The binder in this tutorial, a nanobody, covers a mostly helical surface of Ribonuclease Z from Flavobacteriia, where greasy side chains lie among polar and charged ones.

The target sequence is: MIIEKTDIATVIRNEKLSILDFFSNFSKNYAKFKNENLILDFSKSKGVDKENILLFLPIVKQHKNNGRSIVIILNEIEADNFPDEIIVVPTLVEGIDIIEMENIERDLGF

The starting nanobody is: DVQLQESGGGLVQAGGSLRLSCAASGSLDDFFIKGWWRQAPGKEREFVARILSTGKTELADSVKGRFTISIDSAENTLALQMNRLKPEDTAVYYCFAFNFGEYWGQGTQVTVSS

Predicted starting complex, target first:
């Protein structure tokens, strides 16, 4: 896992791990990230399928309940294939845009 | 804290079957990964089978076609059905559950005689 902190979010990138190995490493370290906005970047990941991404649903729900954003970057899978809680966008720019919008909504009391 | 307790181990002849069970003190549905690992004498602990929170099952190549993993949510137990057992399956079998931490049972001995 490659971790990059930005003003808006912590970006966590997968390059070489299987999604299951990434998920296990992320879950073990989740306490470090639980109070941050997160981008999980799978744009360089190979063999990612819908079932692998659905594994994140319990953590996504918990993270949103903590009042923080979590967005997944995937190039090749349509967002309509996932539960509403899982936000998937094709690019990092779109991920940042989502988080900025959600920050504004939280600041306004939504 | 979750407690895991295995049962169902024992001595069986090669070609026979055993069913292992793991009882959990907390709901197994709360874990992202539930499974079985084993450790033979003089070897490192190795993966046998797991169920993901999505319902997907994965088995080690050495047990595919012979072992089946399942969860009984009503009884809150994790099971491993082991068929066509070989002497090479002799090991201590450990129940495993994972969410934000790892939880292990104490293990149950399986001995397969030739």
């Amino acid at each position: 896992m490659i971790i990059e902190k930005t003003d808006i979010a912590t970006v966590i990138r997968n390059e070489k791990l299987s999604i299951l190995d990434f998920f296990s490493n992320f879950s073990k370290n989740y306490a470090k990230f639980k109070n941050e906005n997160l981008i999980l970047d799978f744009s360089k990941s190979k063999g990612v399928d819908k079932e692998n991404i659905l594994l994140f649903l319990p953590i996504v729900k918990q993270h949103k309940n903590n009042g923080r954003s979590i967005v997944i970057i995937l190039n090749e899978i349509e967002a309509d294939n996932f539960p509403d809680e899982i936000i998937v966008v094709p690019t990092l720019v779109e991920g940042i845009d989502i988080i900025e919008m959600e920050n504004i909504e939280r600041d306004l009391g939504f | 804290d979750v407690q895991l307790q295995e049962s169902g181990g024992g001595l069986v002849q090669a070609g026979g079957s055993l069913r292992l069970s793991c009882a959990a003190s907390g709901s197994l549905d709360d874990f992202f990964i539930k499974g079985w690992w084993r450790q033979a004498p003089g070897k490192e602990r190795e993966f046998v089978a797991r169920i993901l929170s999505t319902g997907k099952t994965e088995l080690a190549d050495s047990v595919k076609g012979r072992f089946t993993i399942s969860i009984d949510s009503a009884e809150n137990t994790l099971a491993l059905q082991m068929n066509r057992l070989k002497p090479e399956d002799t090991a201590v079998y450990y129940c495993f559950a994972f969410n934000f931490g790892e939880y292990w049972g104490q293990g149950t001995q399986v001995t397969v005689s030739s």

Numbering runs sequentially along each chain, without an antibody scheme. At the outset, the binder's CDR1 loop meets target L20, F23, S27, P58 and I59. CDR2 reaches target L20, E51, L54 and L55, while CDR3 covers target S24, S27, K28, Y30 and I59. All structures and outcomes here are computed predictions, not measurements. Each mutant is built on the running best, initially the starting nanobody, and compared with it.

Binder T54 rests on target L54 and L55, and binder K56 on target E51. Do T54L and K56R together improve binding, or are they a liability? They are predicted to be a serious liability. The mutant has no reliable placement on the target, so its contacts cannot tell us which swap is responsible.

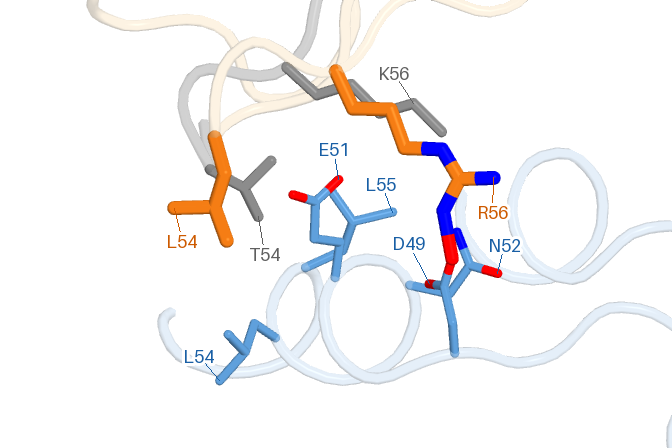
T54L and K56R near target D49, E51, N52, L54 and L55, with old side chains gray, new ones orange and target residues blue. Here and below, any dashes link polar atoms that lie close in one sampled model; the discussion ignores those that don't recur across predictions.

Binder S53 only grazes target L55. In your view, does S53L make the binder stick better? No, predicted binding is far worse. A larger greasy side chain sounds plausible beside a leucine, but the modelled complex is too uncertain to explain the loss.

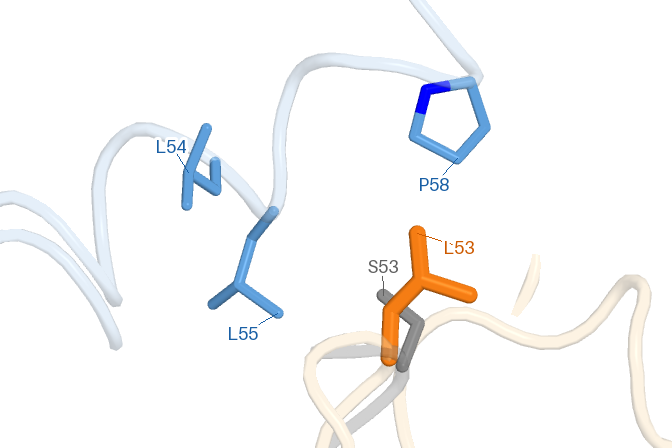
S53L beside target L54, L55 and P58.

Binder F98 lies against target S24, S27 and K28. Can you tell whether F98E affects binding? It seems to: predicted binding improves, and F98E enters the running best. The glutamate stays against target S24 and K28 and adds a hydrogen bond to S24, while the backbone of binder N99 gains one to target S27. Two serines and a lysine probably suit a carboxylate better than an oily ring.

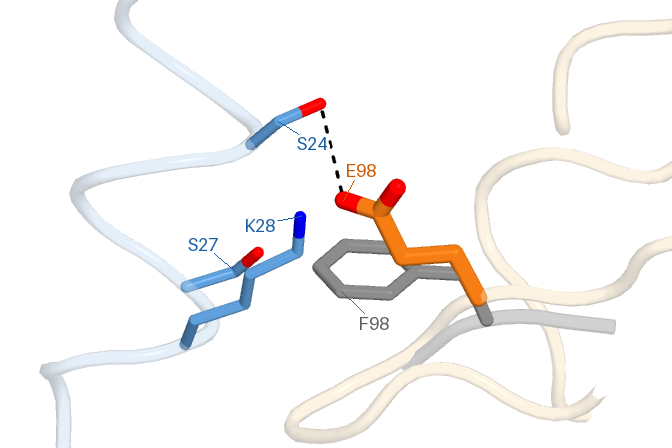
F98E beside target S24, S27 and K28.

Binder F100 nestles against target S27, Y30, I59 and Q62. How does F100W fare against the running best? It is predicted to fare far worse. No trustworthy bound arrangement emerges, perhaps because tryptophan's double ring is too bulky for this spot.

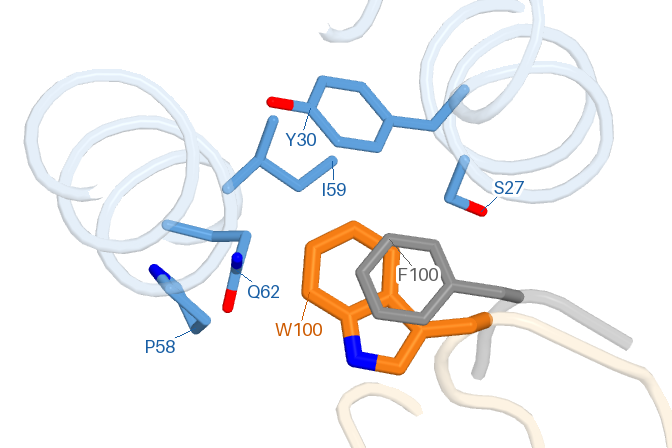
F100W among target S27, Y30, P58, I59 and Q62.

Binder S53 still just brushes target L55. What is your call on S53W: keep, cut, or indifferent? Indifferent; predicted binding is about flat, and serine stays. The tryptophan touches target L55, L57 and P58 and hydrogen-bonds to the L55 backbone, while binder I33 gains target F23. However, binder T54 loses target L54 and L55, so the gains and losses may cancel.

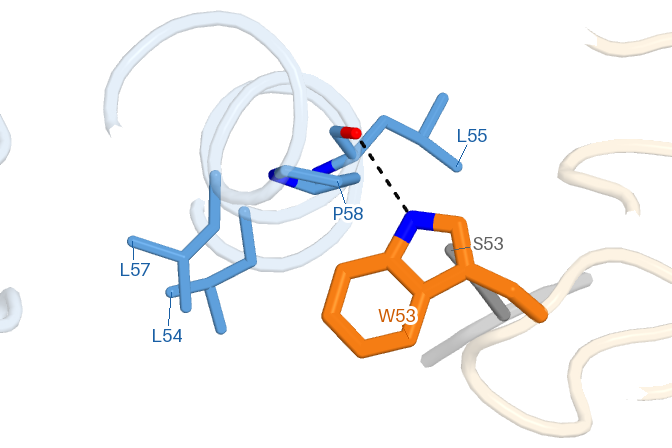
S53W beside target L54, L55, L57 and P58.

Binder I33 touches target L20, and binder F100 meets target S27, Y30, I59 and Q62. Are I33Y and F100N a help or a hindrance? Together they are predicted to be a major hindrance. The binder's position becomes uncertain. Crowding at 33 or losing the ring at 100 could each contribute, and this mutant cannot separate them.

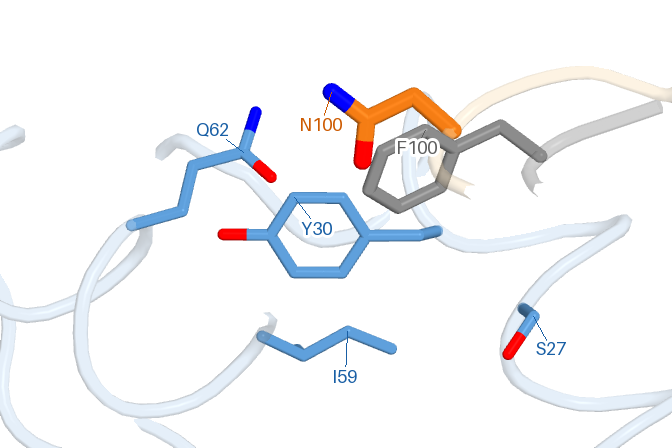
F100N among target S27, Y30, I59 and Q62.

Binder L52 leans on target L20. Would you expect L52M to tighten binding? No, it makes predicted binding much worse. Methionine keeps target L20 and also reaches L55, so the contacts do not explain the drop. Touching more of the target does not guarantee a better design.

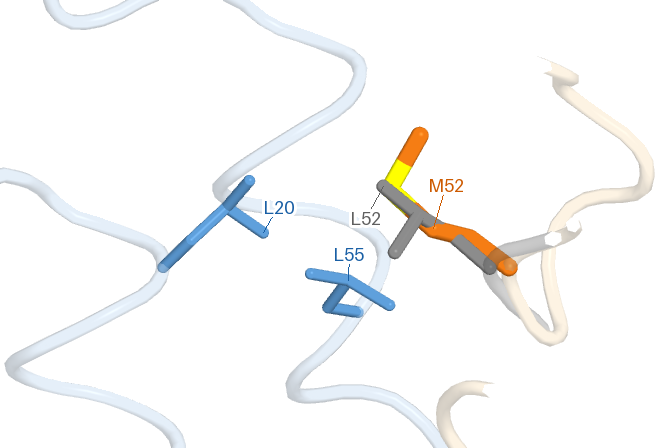
L52M beside target L20 and L55.

Binder I33 sits on target L20, while binder E102 forms a salt bridge with target K28. Do I33L and E102Q affect binding? They seem to: predicted binding weakens sharply. There is no dependable complex to inspect. Glutamine lacks the charge for a salt bridge and leucine branches differently from isoleucine, so either swap might matter.

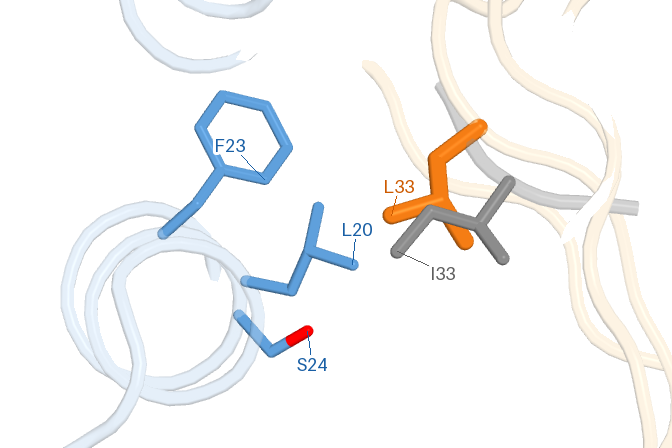
I33L near target L20, F23 and S24.

The ring of binder F100 contacts target S27, Y30, I59 and Q62. How does F100Y compare with the running best? It fares better in the prediction and is carried forward with F98E. Tyrosine keeps those neighbors and adds a hydrogen bond to target Q62. The likely advantage is a ring of the same size whose hydroxyl finds a polar partner.

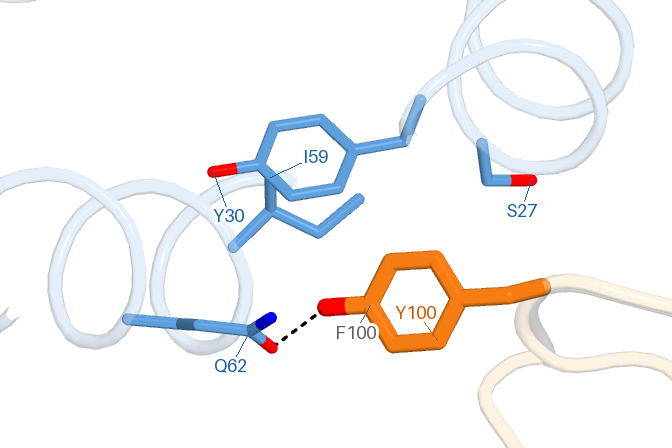
F100Y among target S27, Y30, I59 and Q62.

Binder T54 lies on target L54 and L55, and binder E58 skims target L20. Would you keep T54V with E58K, cut them, or be indifferent? Cut; computed binding worsens greatly. The mutant cannot be placed with confidence. One swap removes a hydroxyl and the other reverses a charge, but which does the damage is unresolved.

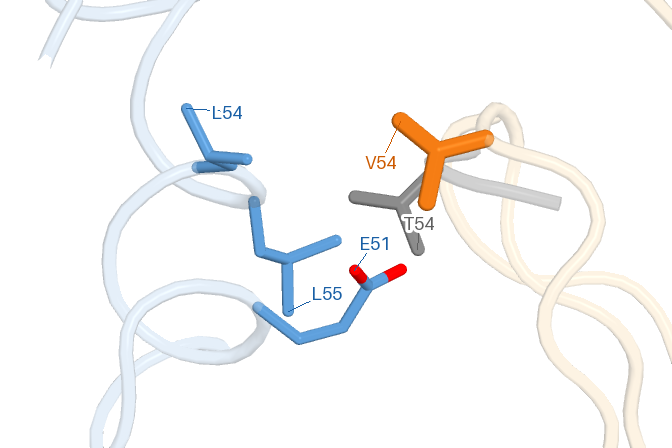
T54V near target E51, L54 and L55, with the mutant laid onto the earlier design's pose.

Binder R50 contacts target L20, and binder E98 now hydrogen-bonds to target S24 and S27 while touching K28. Do R50G and E98G improve binding, or undermine it? They are predicted to undermine it badly. The nanobody sits differently, with its G50 making no consistent contact and its G98 scarcely reaching target P58. Stripping both side chains probably removes support for the earlier orientation.

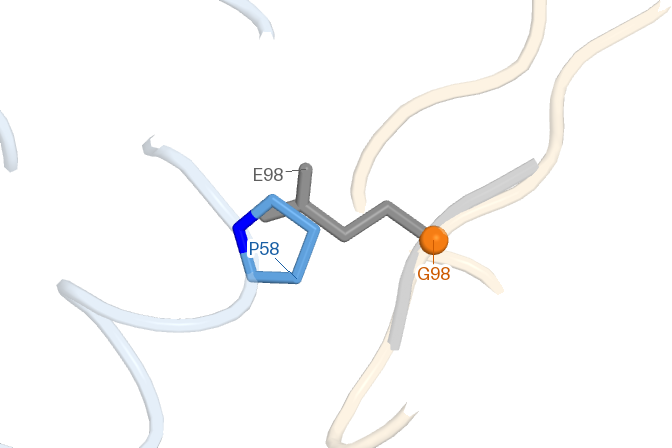
E98G and target P58, with the old binder laid onto the new pose.

Binder S53 lightly touches target L55, and the backbone of binder N99 hydrogen-bonds to target S27. Do you think S53L with N99Q gives a better grip? No, the predicted grip is far weaker. The leucine reaches target P58, but binder Q99 has no lasting contact and binder E98 loses target K28. The disturbed CDR3 may contribute, although S53L also did poorly alone.

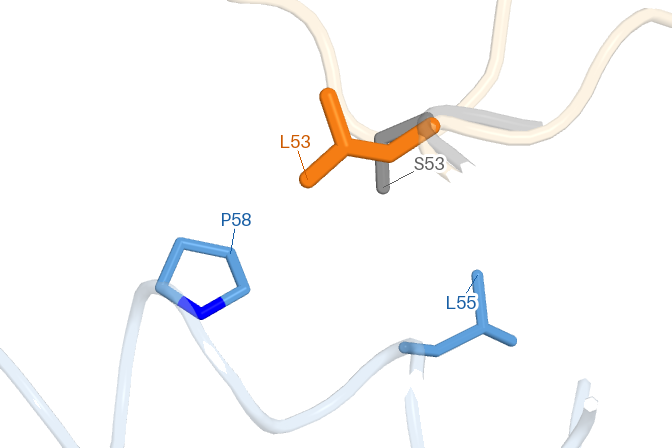
S53L beside target L55 and P58.

Binder E58 hardly meets target L20, whereas binder E98 hydrogen-bonds to target S24 and S27 and lies against K28. Do E58M and E98H make a difference? Apparently so: modelled binding weakens greatly. No clear binding arrangement appears. Losing the carboxylate near the target's lysine is a plausible cause, though E58M cannot be excluded.

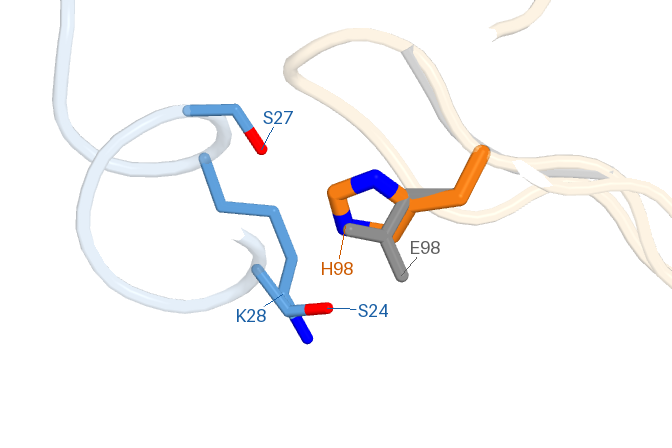
E98H near target S24, S27 and K28, with the mutant laid onto the earlier design's pose.

Binder K56 now only brushes target E51, while binder Y100 touches target S27, Y30 and I59 and hydrogen-bonds to Q62. How does the mutant with K56R and Y100N fare? Far worse, by prediction. Its placement is unreliable. Asparagine probably cannot fill the ring's space, but neither swap is tested alone.

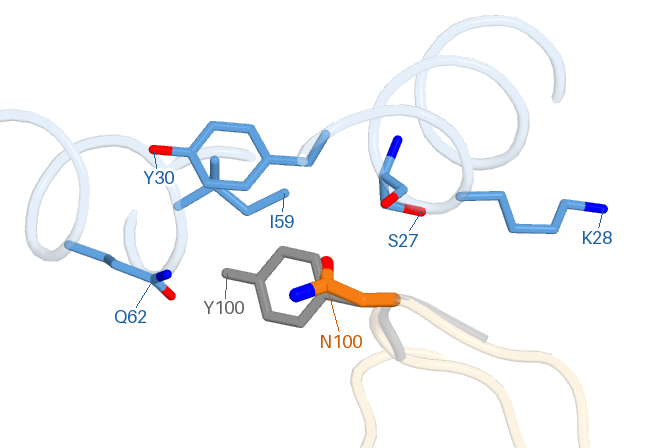
Y100N near target S27, K28, Y30, I59 and Q62, with the mutant laid onto the earlier design's pose.

Binder Y100 spans target S27, Y30, I59 and Q62. What is your verdict on Y100M: keep, cut, or indifferent? Cut; predicted binding falls steeply. No convincing complex results. Methionine is greasy but has neither a flat ring nor a hydroxyl, which suggests that greasiness alone is insufficient here.

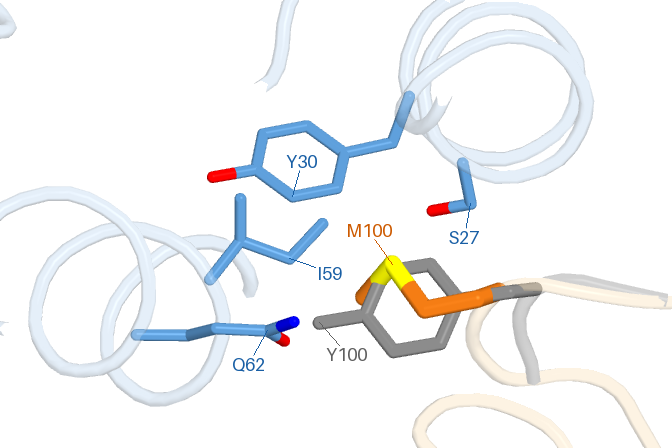
Y100M among target S27, Y30, I59 and Q62.

Binder L52 rests against target L20. Is L52D an asset or a liability? It is a large predicted liability. Where the nanobody sits becomes unclear. A charge beside the target's leucine is probably costly, and since methionine also did poorly, shape may matter too.

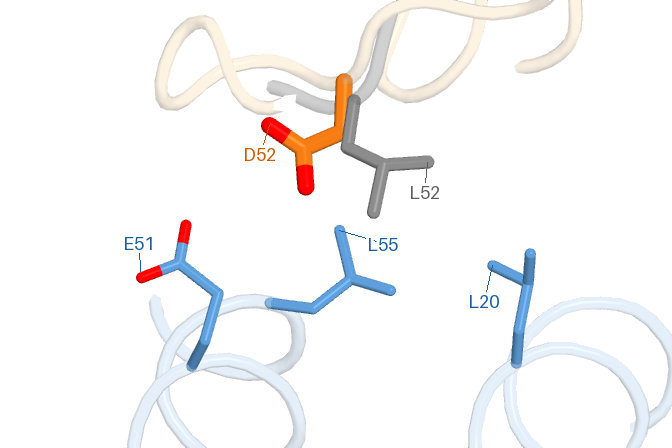
L52D near target L20, E51 and L55, with the mutant laid onto the earlier design's pose.

Binder F31 has no consistent contact with the target, and binder S53 just skims target L55. Would you say F31M with S53I makes the binder stick better? Yes, predicted binding improves, and both join the running best. Binder M31 likewise has no regular partner, while binder I53 settles against target P58. That greasy contact may help, but leucine and tryptophan also reached P58 in mutants that gained nothing. Isoleucine's shape or an indirect effect of F31M could be the difference.

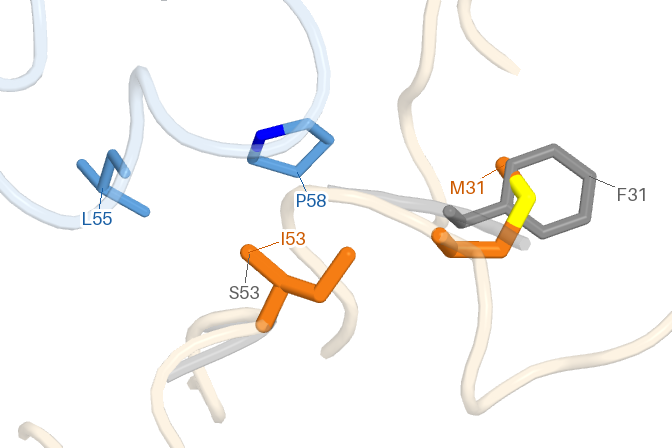
S53I and F31M, shown with target L55 and P58.

Binder L52 now touches target L20 and L55, and binder Y100 lies on target S27, Y30 and I59 while hydrogen-bonding to Q62. Do L52F and Y100E change binding? They seem to: predicted binding is much weaker. Binder F52 adds target F23. Binder E100 loses target I59 but touches Y30 and A31, forms a salt bridge with K34, and hydrogen-bonds to Q62 and, backbone to backbone, to S27. Binder I33 trades target L20 for F23 and S24, binder R50 trades it for a salt bridge with target D21, and binder F32 loses target P58. The new polar links probably fail to repay the lost greasy contacts.

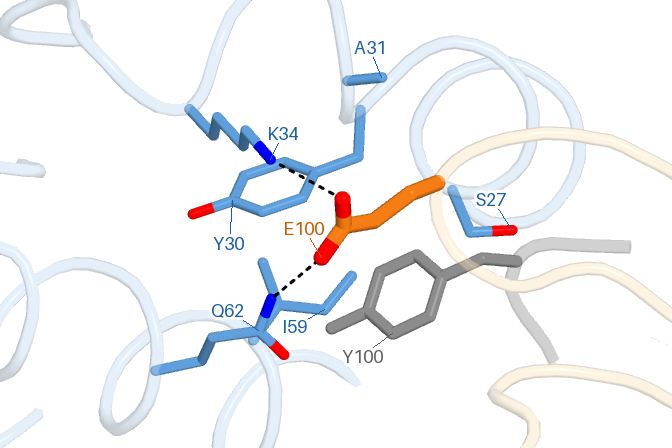
Y100E among target S27, Y30, A31, K34, I59 and Q62.

The overall best carries F31M, S53I, F98E and F100Y. It is predicted to bind far better than the start, and its interface is modelled with confidence.

Its sequence is: DVQLQESGGGLVQAGGSLRLSCAASGSLDDMFIKGWWRQAPGKEREFVARILITGKTELADSVKGRFTISIDSAENTLALQMNRLKPEDTAVYYCFAENYGEYWGQGTQVTVSS

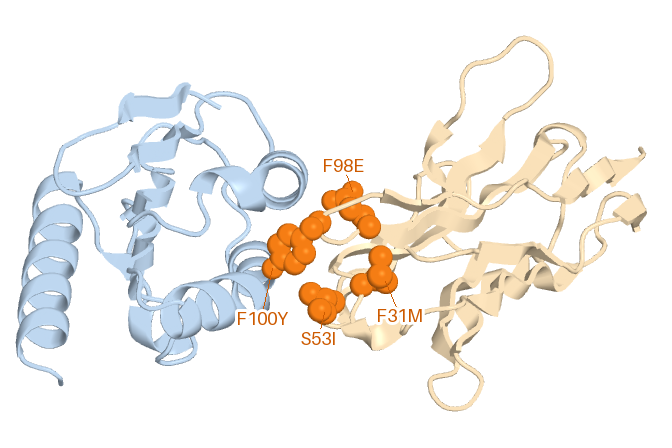
The whole final complex, with the target pale blue, the binder pale orange and side chains that differ from the start as orange spheres.

What, then, does this target want? On its greasy stretch, the predictions favor closely fitted side chains. Binder F32 covers target F23, S27, P58 and I59, and binder I33, R50 and L52 gather around target L20. Binder T54 lies on target L54 and L55, and binder I53, which arrived with M31, meets target P58.

On the polar stretch, they favor glutamate at binder position 98, which in the final model hydrogen-bonds to target S24 and joins binder E102 in salt bridges to target K28. The backbone of binder N99 holds target S27, and binder K56 pairs with target D49 and E51. Binder position 100 does best with a single aromatic ring, especially a tyrosine that reaches target Q62.

The predictions argue against tryptophan or methionine at binder position 100, methionine or aspartate at 52, and leucine at 53. They also caution against buying new contacts at the expense of those already made with target L20, L54, L55, P58 and I59.